The target was an Ecp2 effector domain-containing protein from the fungus Pseudocercospora.

Target sequence: MQLSITTLSAILAALASHPALVAANGCYSGGETWGQVADAGTIAAARETFCNNNAGDFAADQTKSSCANFDSGNSINWSVHINGVGTTLLSSDCVAALTIEINACEHGSEQDHGRFHYKADPNAGKCP

The site lay across two target helices and a neighbouring strand and loop. The binder was a 63-residue minibinder that met it with two helices of its own.

Starting sequence: QQQEEEEENEEDMEFLMKLMQAFFKAFKKYLKNPGGSNNKQEFEQLMELMETMMSLAKRMAAQ

Computed backbone of the complex, before any changes:
Amino acid sequence: MQLSITTLSAILAALASHPALVAANGCYSGGETWGQVADAGTIAAARETFCNNNAGDFAADQTKSSCANFDSGNSINWSVHINGVGTTLLSSDCVAALTIEINACEHGSEQDHGRFHYKADPNAGKCP
Amino acid sequence: QQQEEEEENEEDMEFLMKLMQAFFKAFKKYLKNPGGSNNKQEFEQLMELMETMMSLAKRMAAQ
């Protein structure tokens, strides 16, 4: 058996699968874009603040969430929910997971990462 | 019990794969950015993703 088109196809399919698997599950269709809320650095700082404030112990099925206002007049709704039995959320996992969500969809998104479900939702107007 | 551990490993593996994909996507963006205003932020994002990938992989190995 040669190193053939079949072997190259398997390698290329594996590489292609990884980019396709990164597509966020549950992109929001409404609301503001990330750029309409703030610049990337400001958004990243808000993500870090949320994760620093809300990491740590979660009780079973607990949700921790907050809303932050920005100078644009717009806001971001952040949320982390544990699916099932409680455990501890590492702040670094929260930061990395929300980094994925911020970069996944233009209008924000939500997705499971590990045992937690994350929401990152840029919205028009101020927090309620 | 064995099934629950396998499910947790699968969830962790999926998260690790998504972190890897996000890292490479961010890395390609970083390389295309010729020293723009976001360069420090992009580098910090790369480092955060890398540290989380290493931490997660270590936790998975400890199971």

On the target, A96, A97, T99 and I100 formed a mostly nonpolar centre, bordered by R47, D93, N103, H113 and R115. All structures, and all verdicts on whether an edit strengthened or weakened binding, were computed rather than measured. Each design was built on the working design, the best so far, beginning with the starting sequence.

## Design 1

The edits were Q21L and R59V. Binder Q21, in helix 1, had touched target L21 and hydrogen-bonded to the H18 backbone. Binder R59, in helix 2, had rested on target L90 and formed a salt bridge with D93.

According to the structural model, the pair greatly decreased binding, and it was dropped. No reliable pose emerged. Valine cannot form a salt bridge, a plausible cause, though neither edit was isolated.

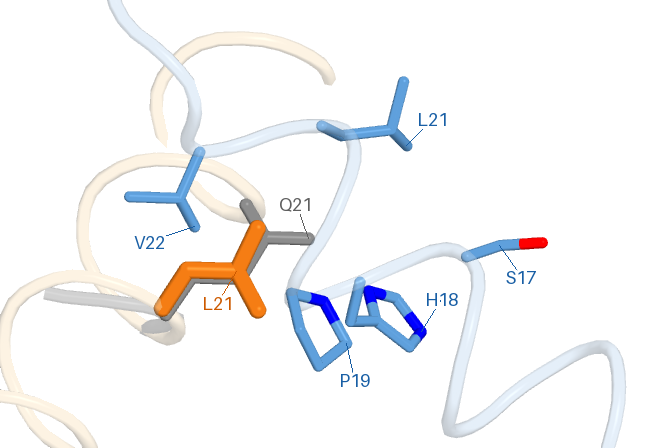
Q21L laid onto the earlier pose, with the old side chain gray, the new one orange, and target residues including H18 and L21 blue. Only one of the repeated predictions is pictured each time, with dashes for its possible hydrogen bonds; a bond that most other predictions lack is treated as absent in the text.

## Design 2

Q21K and A22I changed neighbours in helix 1, where Q21 had met target H18 and L21, and the small A22 had sat against target I100.

The predicted hold was far looser, so neither edit was kept. Binder K21 found no lasting partner, while I22 reached target I100, N103 and A104. The pose shifted, and binder K18 lost its hydrogen bonds to target Q111 and D112. The bulkier isoleucine may have displaced the helix.

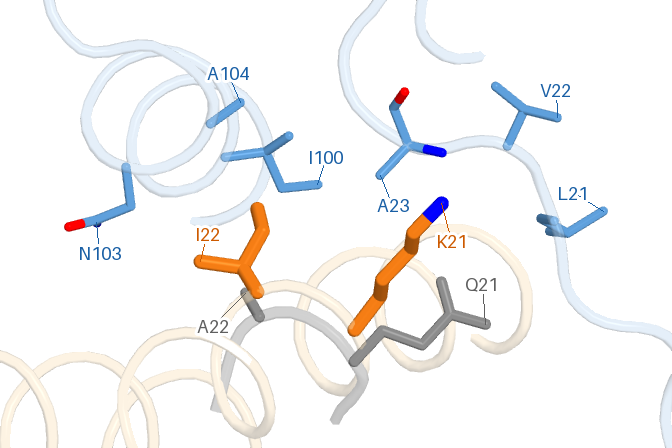
A22I and Q21K near target L21, I100, N103 and A104, with the old binder laid onto the new pose.

## Design 3

L19R replaced a helix 1 leucine that had covered target A96 and I100. Q45F replaced a helix 2 glutamine that had touched target T99 and hydrogen-bonded to N103.

Interaction was predicted to be strongly disfavoured, and the pair was discarded. The binder could not be placed with confidence. Burying a charge on the nonpolar centre was probably costly, although the phenylalanine may also have contributed.

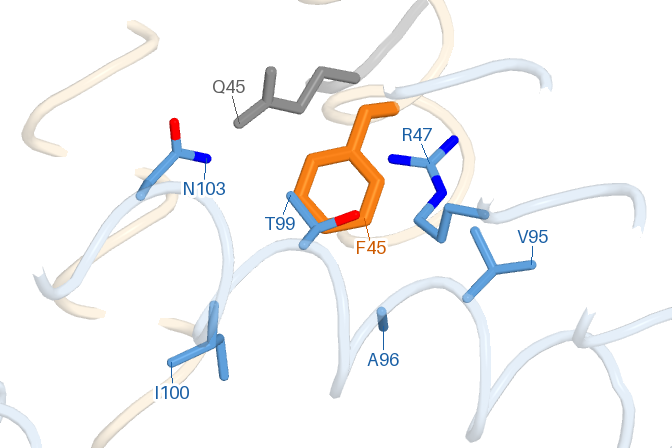
Q45F laid onto the earlier pose, near target R47, T99 and N103.

## Design 4

F15Y was paired with Q21L. The binder's F15 ring, in helix 1, had nestled among target D93, A97, H113 and G114, and Q21 had met target H18 and L21.

In the prediction, this binder fell far short of the working design. Y15 kept most of the ring's partners, but the new leucine made no stable contact. The pose moved, taking binder A22 off target I100. The added hydroxyl may have fitted poorly in a snug space.

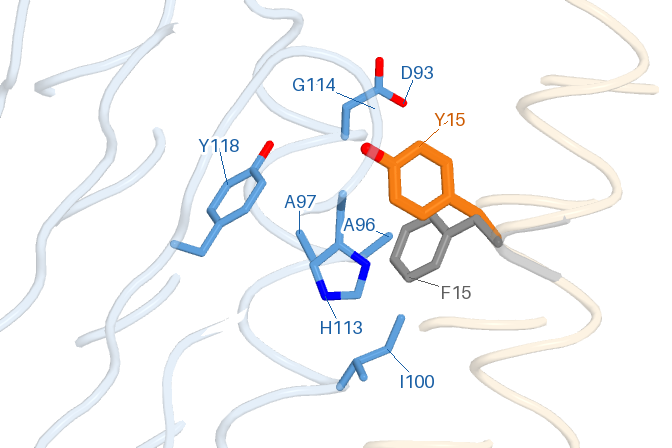
F15Y among target D93, A97, H113 and G114, with the old binder laid onto the new pose.

## Design 5

The edits were K18F and A22P. Binder K18, in helix 1, had hydrogen-bonded to target Q111, H113 and the D112 backbone, while A22 had touched target I100.

Modelled binding decreased sharply, and the working design stood. In a shifted pose, F18 lay against target I100 and H113 without hydrogen bonds, and P22 met target N103. Either the lost polar contacts or proline's tendency to distort a helix could have been responsible.

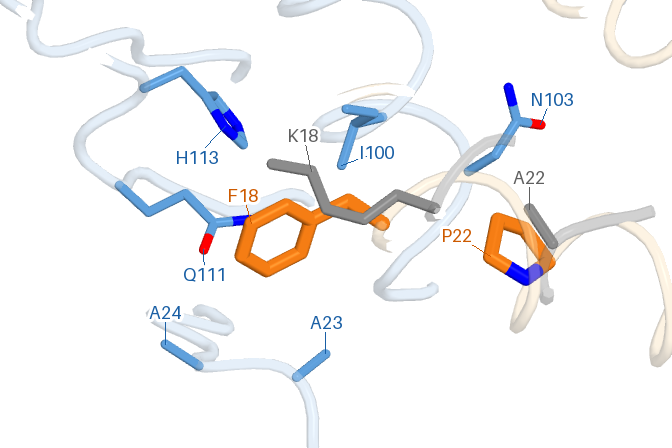
K18F and A22P near target I100, N103, Q111 and H113, with the old binder laid onto the new pose.

## Design 6

Q45D and E48D placed aspartates on successive turns of helix 2. Q45 had contacted target T99 and N103. Binder E48 had formed a salt bridge with target R47, close to the target's own E48.

The predicted hold was tighter, and this became the working design. The pose shifted, both aspartates paired with target R47, and D48 also touched target V95. Binder Q41 gained target A40 and A44. Additional negative charge beside the arginine probably helped, though the edits were not separated.

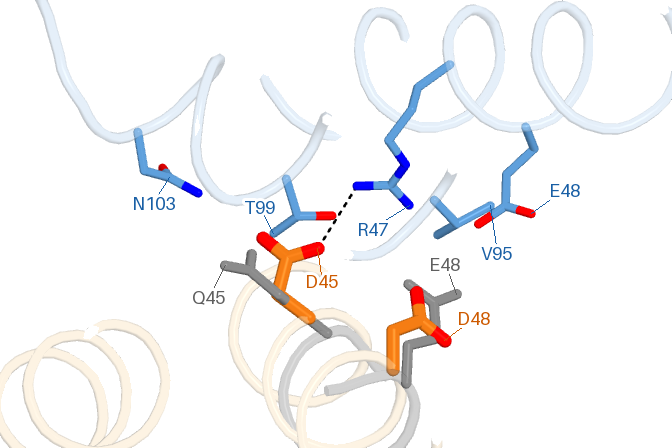
Q45D and E48D with target R47, E48, V95, T99 and N103.

## Design 7

K18N and R59S shortened two basic side chains. K18 had engaged the target strand from Q111 to H113, and R59 had met target L90 and D93.

Interaction was computed to be disfavoured, and the pair was set aside. N18 still hydrogen-bonded to target H113 and the D112 backbone. S59 had no lasting partner, and binder T52 lost its hydrogen bond to the target S92 backbone, suggesting that this end of helix 2 had loosened.

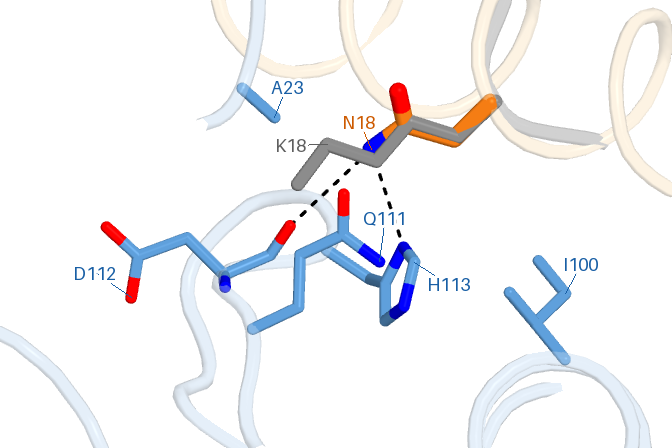
K18N beside target Q111, D112 and H113, with the old binder laid onto the new pose.

## Design 8

F15L and R59I altered residues that had both contacted target D93, with F15 also against target A97, H113 and G114, and R59 against target L90.

This binder was predicted to underperform the working design by a wide margin. It had no dependable pose. Removing the ring and the salt bridge together probably left little to anchor it around D93.

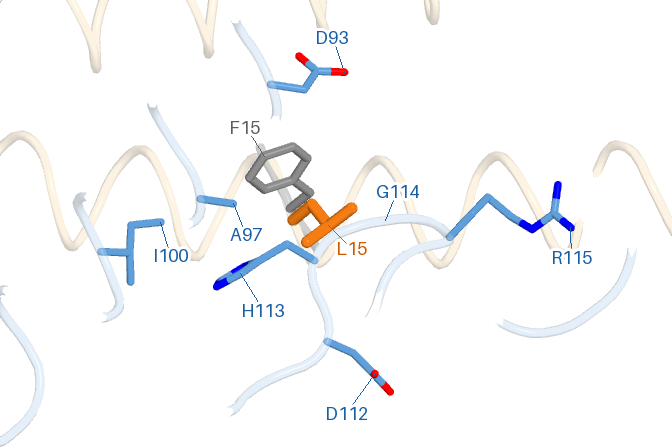
F15L laid onto the earlier pose, among target D93, A97, H113 and G114.

## Design 9

F15H and R59K kept a ring where F15 had met target A97 and H113, and a positive charge where R59 had paired with target D93.

According to the model, binding decreased greatly, and both edits were dropped. The pose was too uncertain to give contacts. Histidine is more polar than phenylalanine, and lysine lacks arginine's broad hydrogen-bonding head, so either resemblance may have been insufficient.

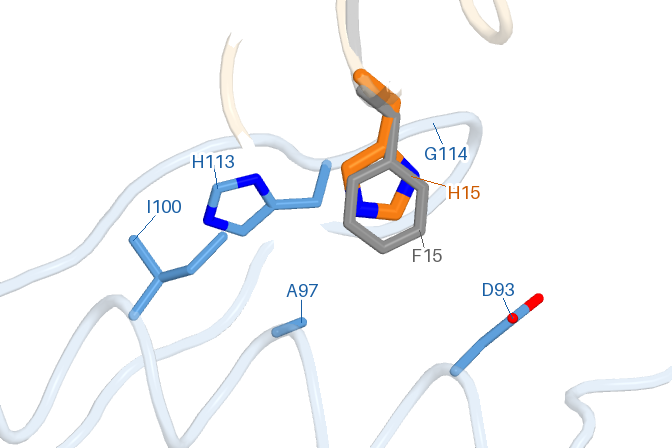
F15H laid onto the earlier pose, near target D93, A97, I100 and H113.

## Design 10

F15L and L19G trimmed adjacent turns of helix 1. F15 had filled the space by target A97 and H113, and L19 had leaned on target I100.

The computed hold was much looser, and the pair was rejected. No trustworthy placement emerged. Both edits removed nonpolar surface, and glycine may also have destabilised the helix.

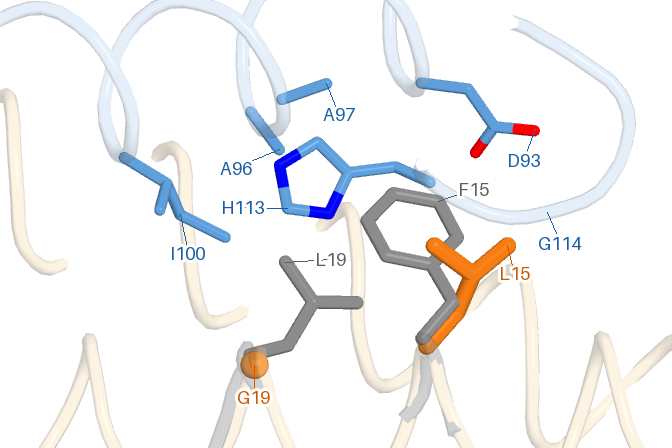
F15L and L19G laid onto the earlier pose, near target A96, A97, I100 and H113.

## Design 11

E5R was combined with K18N. E5, early in helix 1, had made no stable target contact, while K18 had hydrogen-bonded to target Q111 and the D112 backbone.

Interaction was predicted to be favoured, and both edits entered the working design. N18 hydrogen-bonded to target H113 and the D112 backbone, and binder K25 gained hydrogen bonds to the backbone of target N103 and A104. R5 had no steady partner, so contacts did not explain its role. The shared K18N edit suggested that R59S had been the liability in design 7.

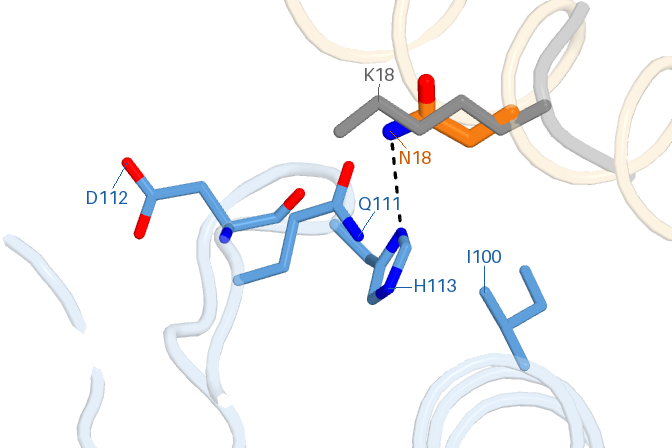
K18N with target I100, Q111, D112 and H113.

## Design 12

The edits were K25R and R59F. K25, in helix 1, had bonded to the backbone of target N103 and A104, and R59 had met target L90 and D93.

In the model, this binder performed far below the working design. R25 only grazed the lysine's partners, and F59 made no lasting contact. Losing polar anchors at both ends of the site was the likely cause.

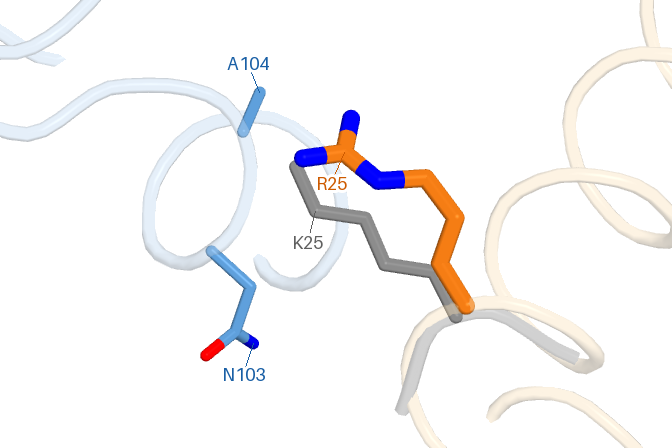
K25R beside target N103 and A104.

## Design 13

K29M changed a helix 1 lysine that had only brushed target N103. L49V shortened a helix 2 leucine that had covered target A96 and T99.

Predicted binding fell steeply, and neither edit was retained. M29 found no steady partner, V49 scarcely reached target T99, and binder L19 lost target I100. Valine was probably too short to fill the centre of the interface.

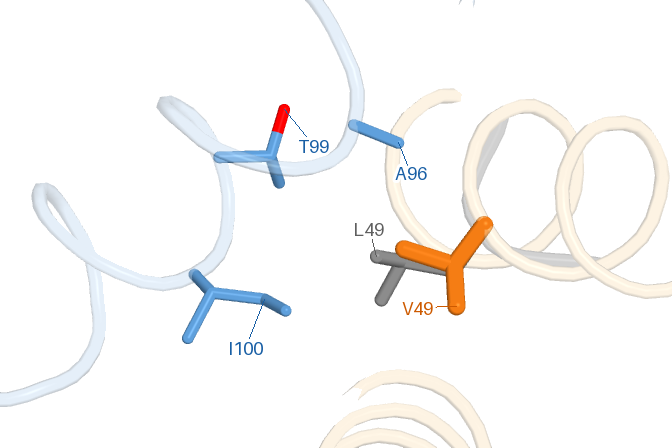
L49V facing target A96, T99 and I100.

## Design 14

F15Y was combined with Q41E. F15 had sat among target D93, A97 and H113, and Q41, in helix 2, had lain along target A40, G41 and A44.

Interaction was modelled as disfavoured, leaving the working design unchanged. Y15 hydrogen-bonded to target D93 but left A97, E41 kept only target G41, and binder D48 lost its salt bridge with target R47. The new hydrogen bond apparently did not repay these losses.

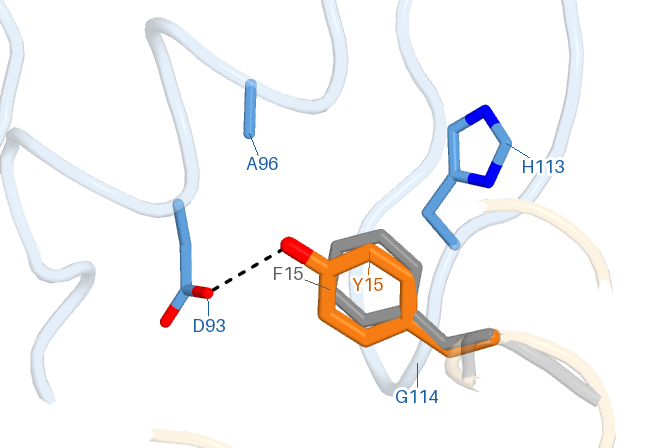
F15Y near target D93, A96, H113 and G114, with the old binder laid onto the new pose.

## Design 15

E11A and A26I both lay in helix 1. E11 had touched target G114 and formed a salt bridge with R115, while A26 had no regular partner.

This binder was predicted to outperform the working design and replaced it. A11 kept target G114, I26 settled against target N103, binder K29 hydrogen-bonded to that same asparagine, and F15 gained target I100. Closer packing may have outweighed the salt bridges lost at binder positions 8, 11 and 48, though neither edit could be credited alone.

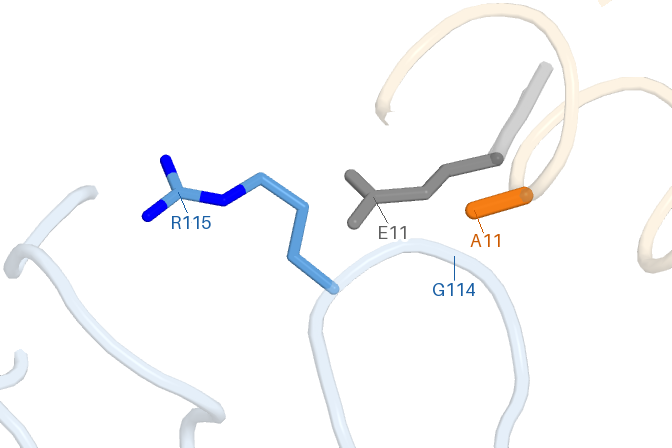
E11A beside target G114 and R115.

## Design 16

E6I and E10I replaced helix 1 glutamates that had made no steady contact with the target.

The predicted hold was neither appreciably tighter nor looser, and the edits were not carried forward. Neither isoleucine engaged the target, although binder E8 regained a salt bridge with target R115. Nonpolar surface probably offered little away from the interface.

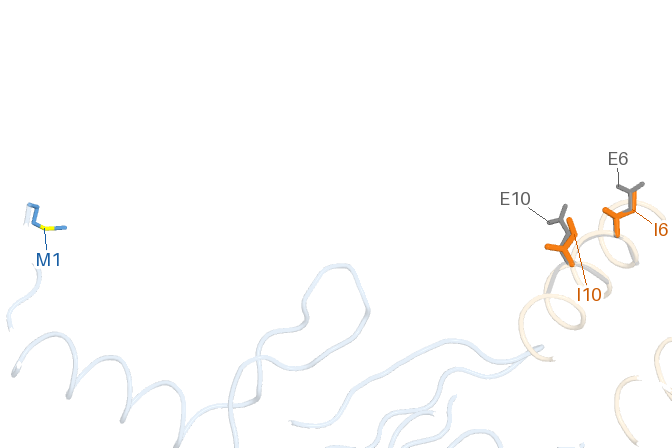
E6I and E10I with target M1.

## Design 17

The edits were E10D and K29L. E10 had lacked a target partner, and K29 had hydrogen-bonded to target N103.

Interaction was predicted to be essentially unaffected, so the working design stayed. Neither new residue made a lasting contact. The K29 hydrogen bond therefore seemed dispensable, which also pointed to L49V as the main cost in design 13.

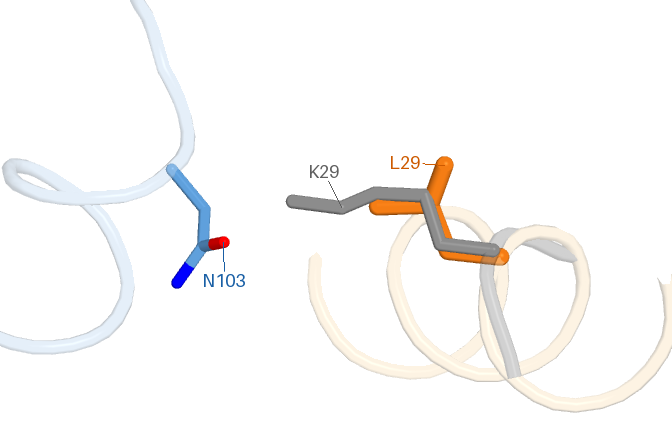
K29L beside target N103.

## The final design and what the target favoured

Design 15 was the best overall, with predicted binding far better than at the start. It carried E5R, E11A, K18N, A26I, Q45D and E48D.

Final sequence: QQQEREEENEADMEFLMNLMQAFFKIFKKYLKNPGGSNNKQEFEDLMDLMETMMSLAKRMAAQ

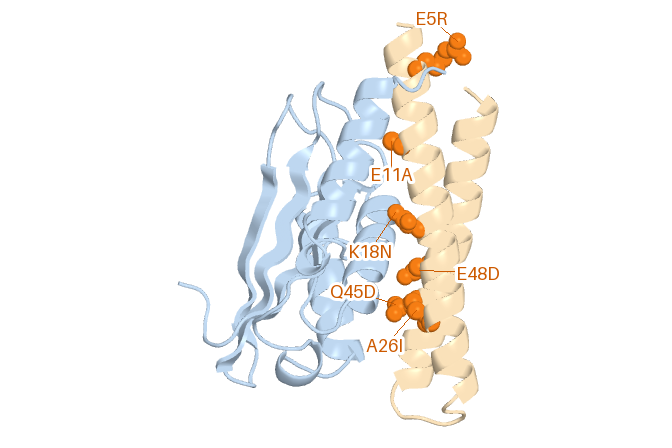
The whole final complex, with the target pale blue, the binder pale orange, and side chains that differ from the start as orange spheres.

The predictions favoured a nonpolar core over target A96, A97, T99 and I100, made of phenylalanine at binder position 15, leucines at 19 and 49, and a small alanine at 22. Around it, they favoured arginine at 59 for target D93, aspartates at 45 and 48 near target R47, and asparagine at 18 against target H113. Lysine at 25 and isoleucine at 26 suited the region around target N103, and alanine sufficed at 11. Binder positions 6, 10 and 29 appeared tolerant of change.

Because edits always came in pairs, each preference remained an inference. The predictions argued against replacing binder F15 or R59, even conservatively, and against shrinking or charging the core leucines or putting bulk or proline at 22. Every design that replaced binder Q21 also fared poorly, although that residue made no steady contact in the final complex.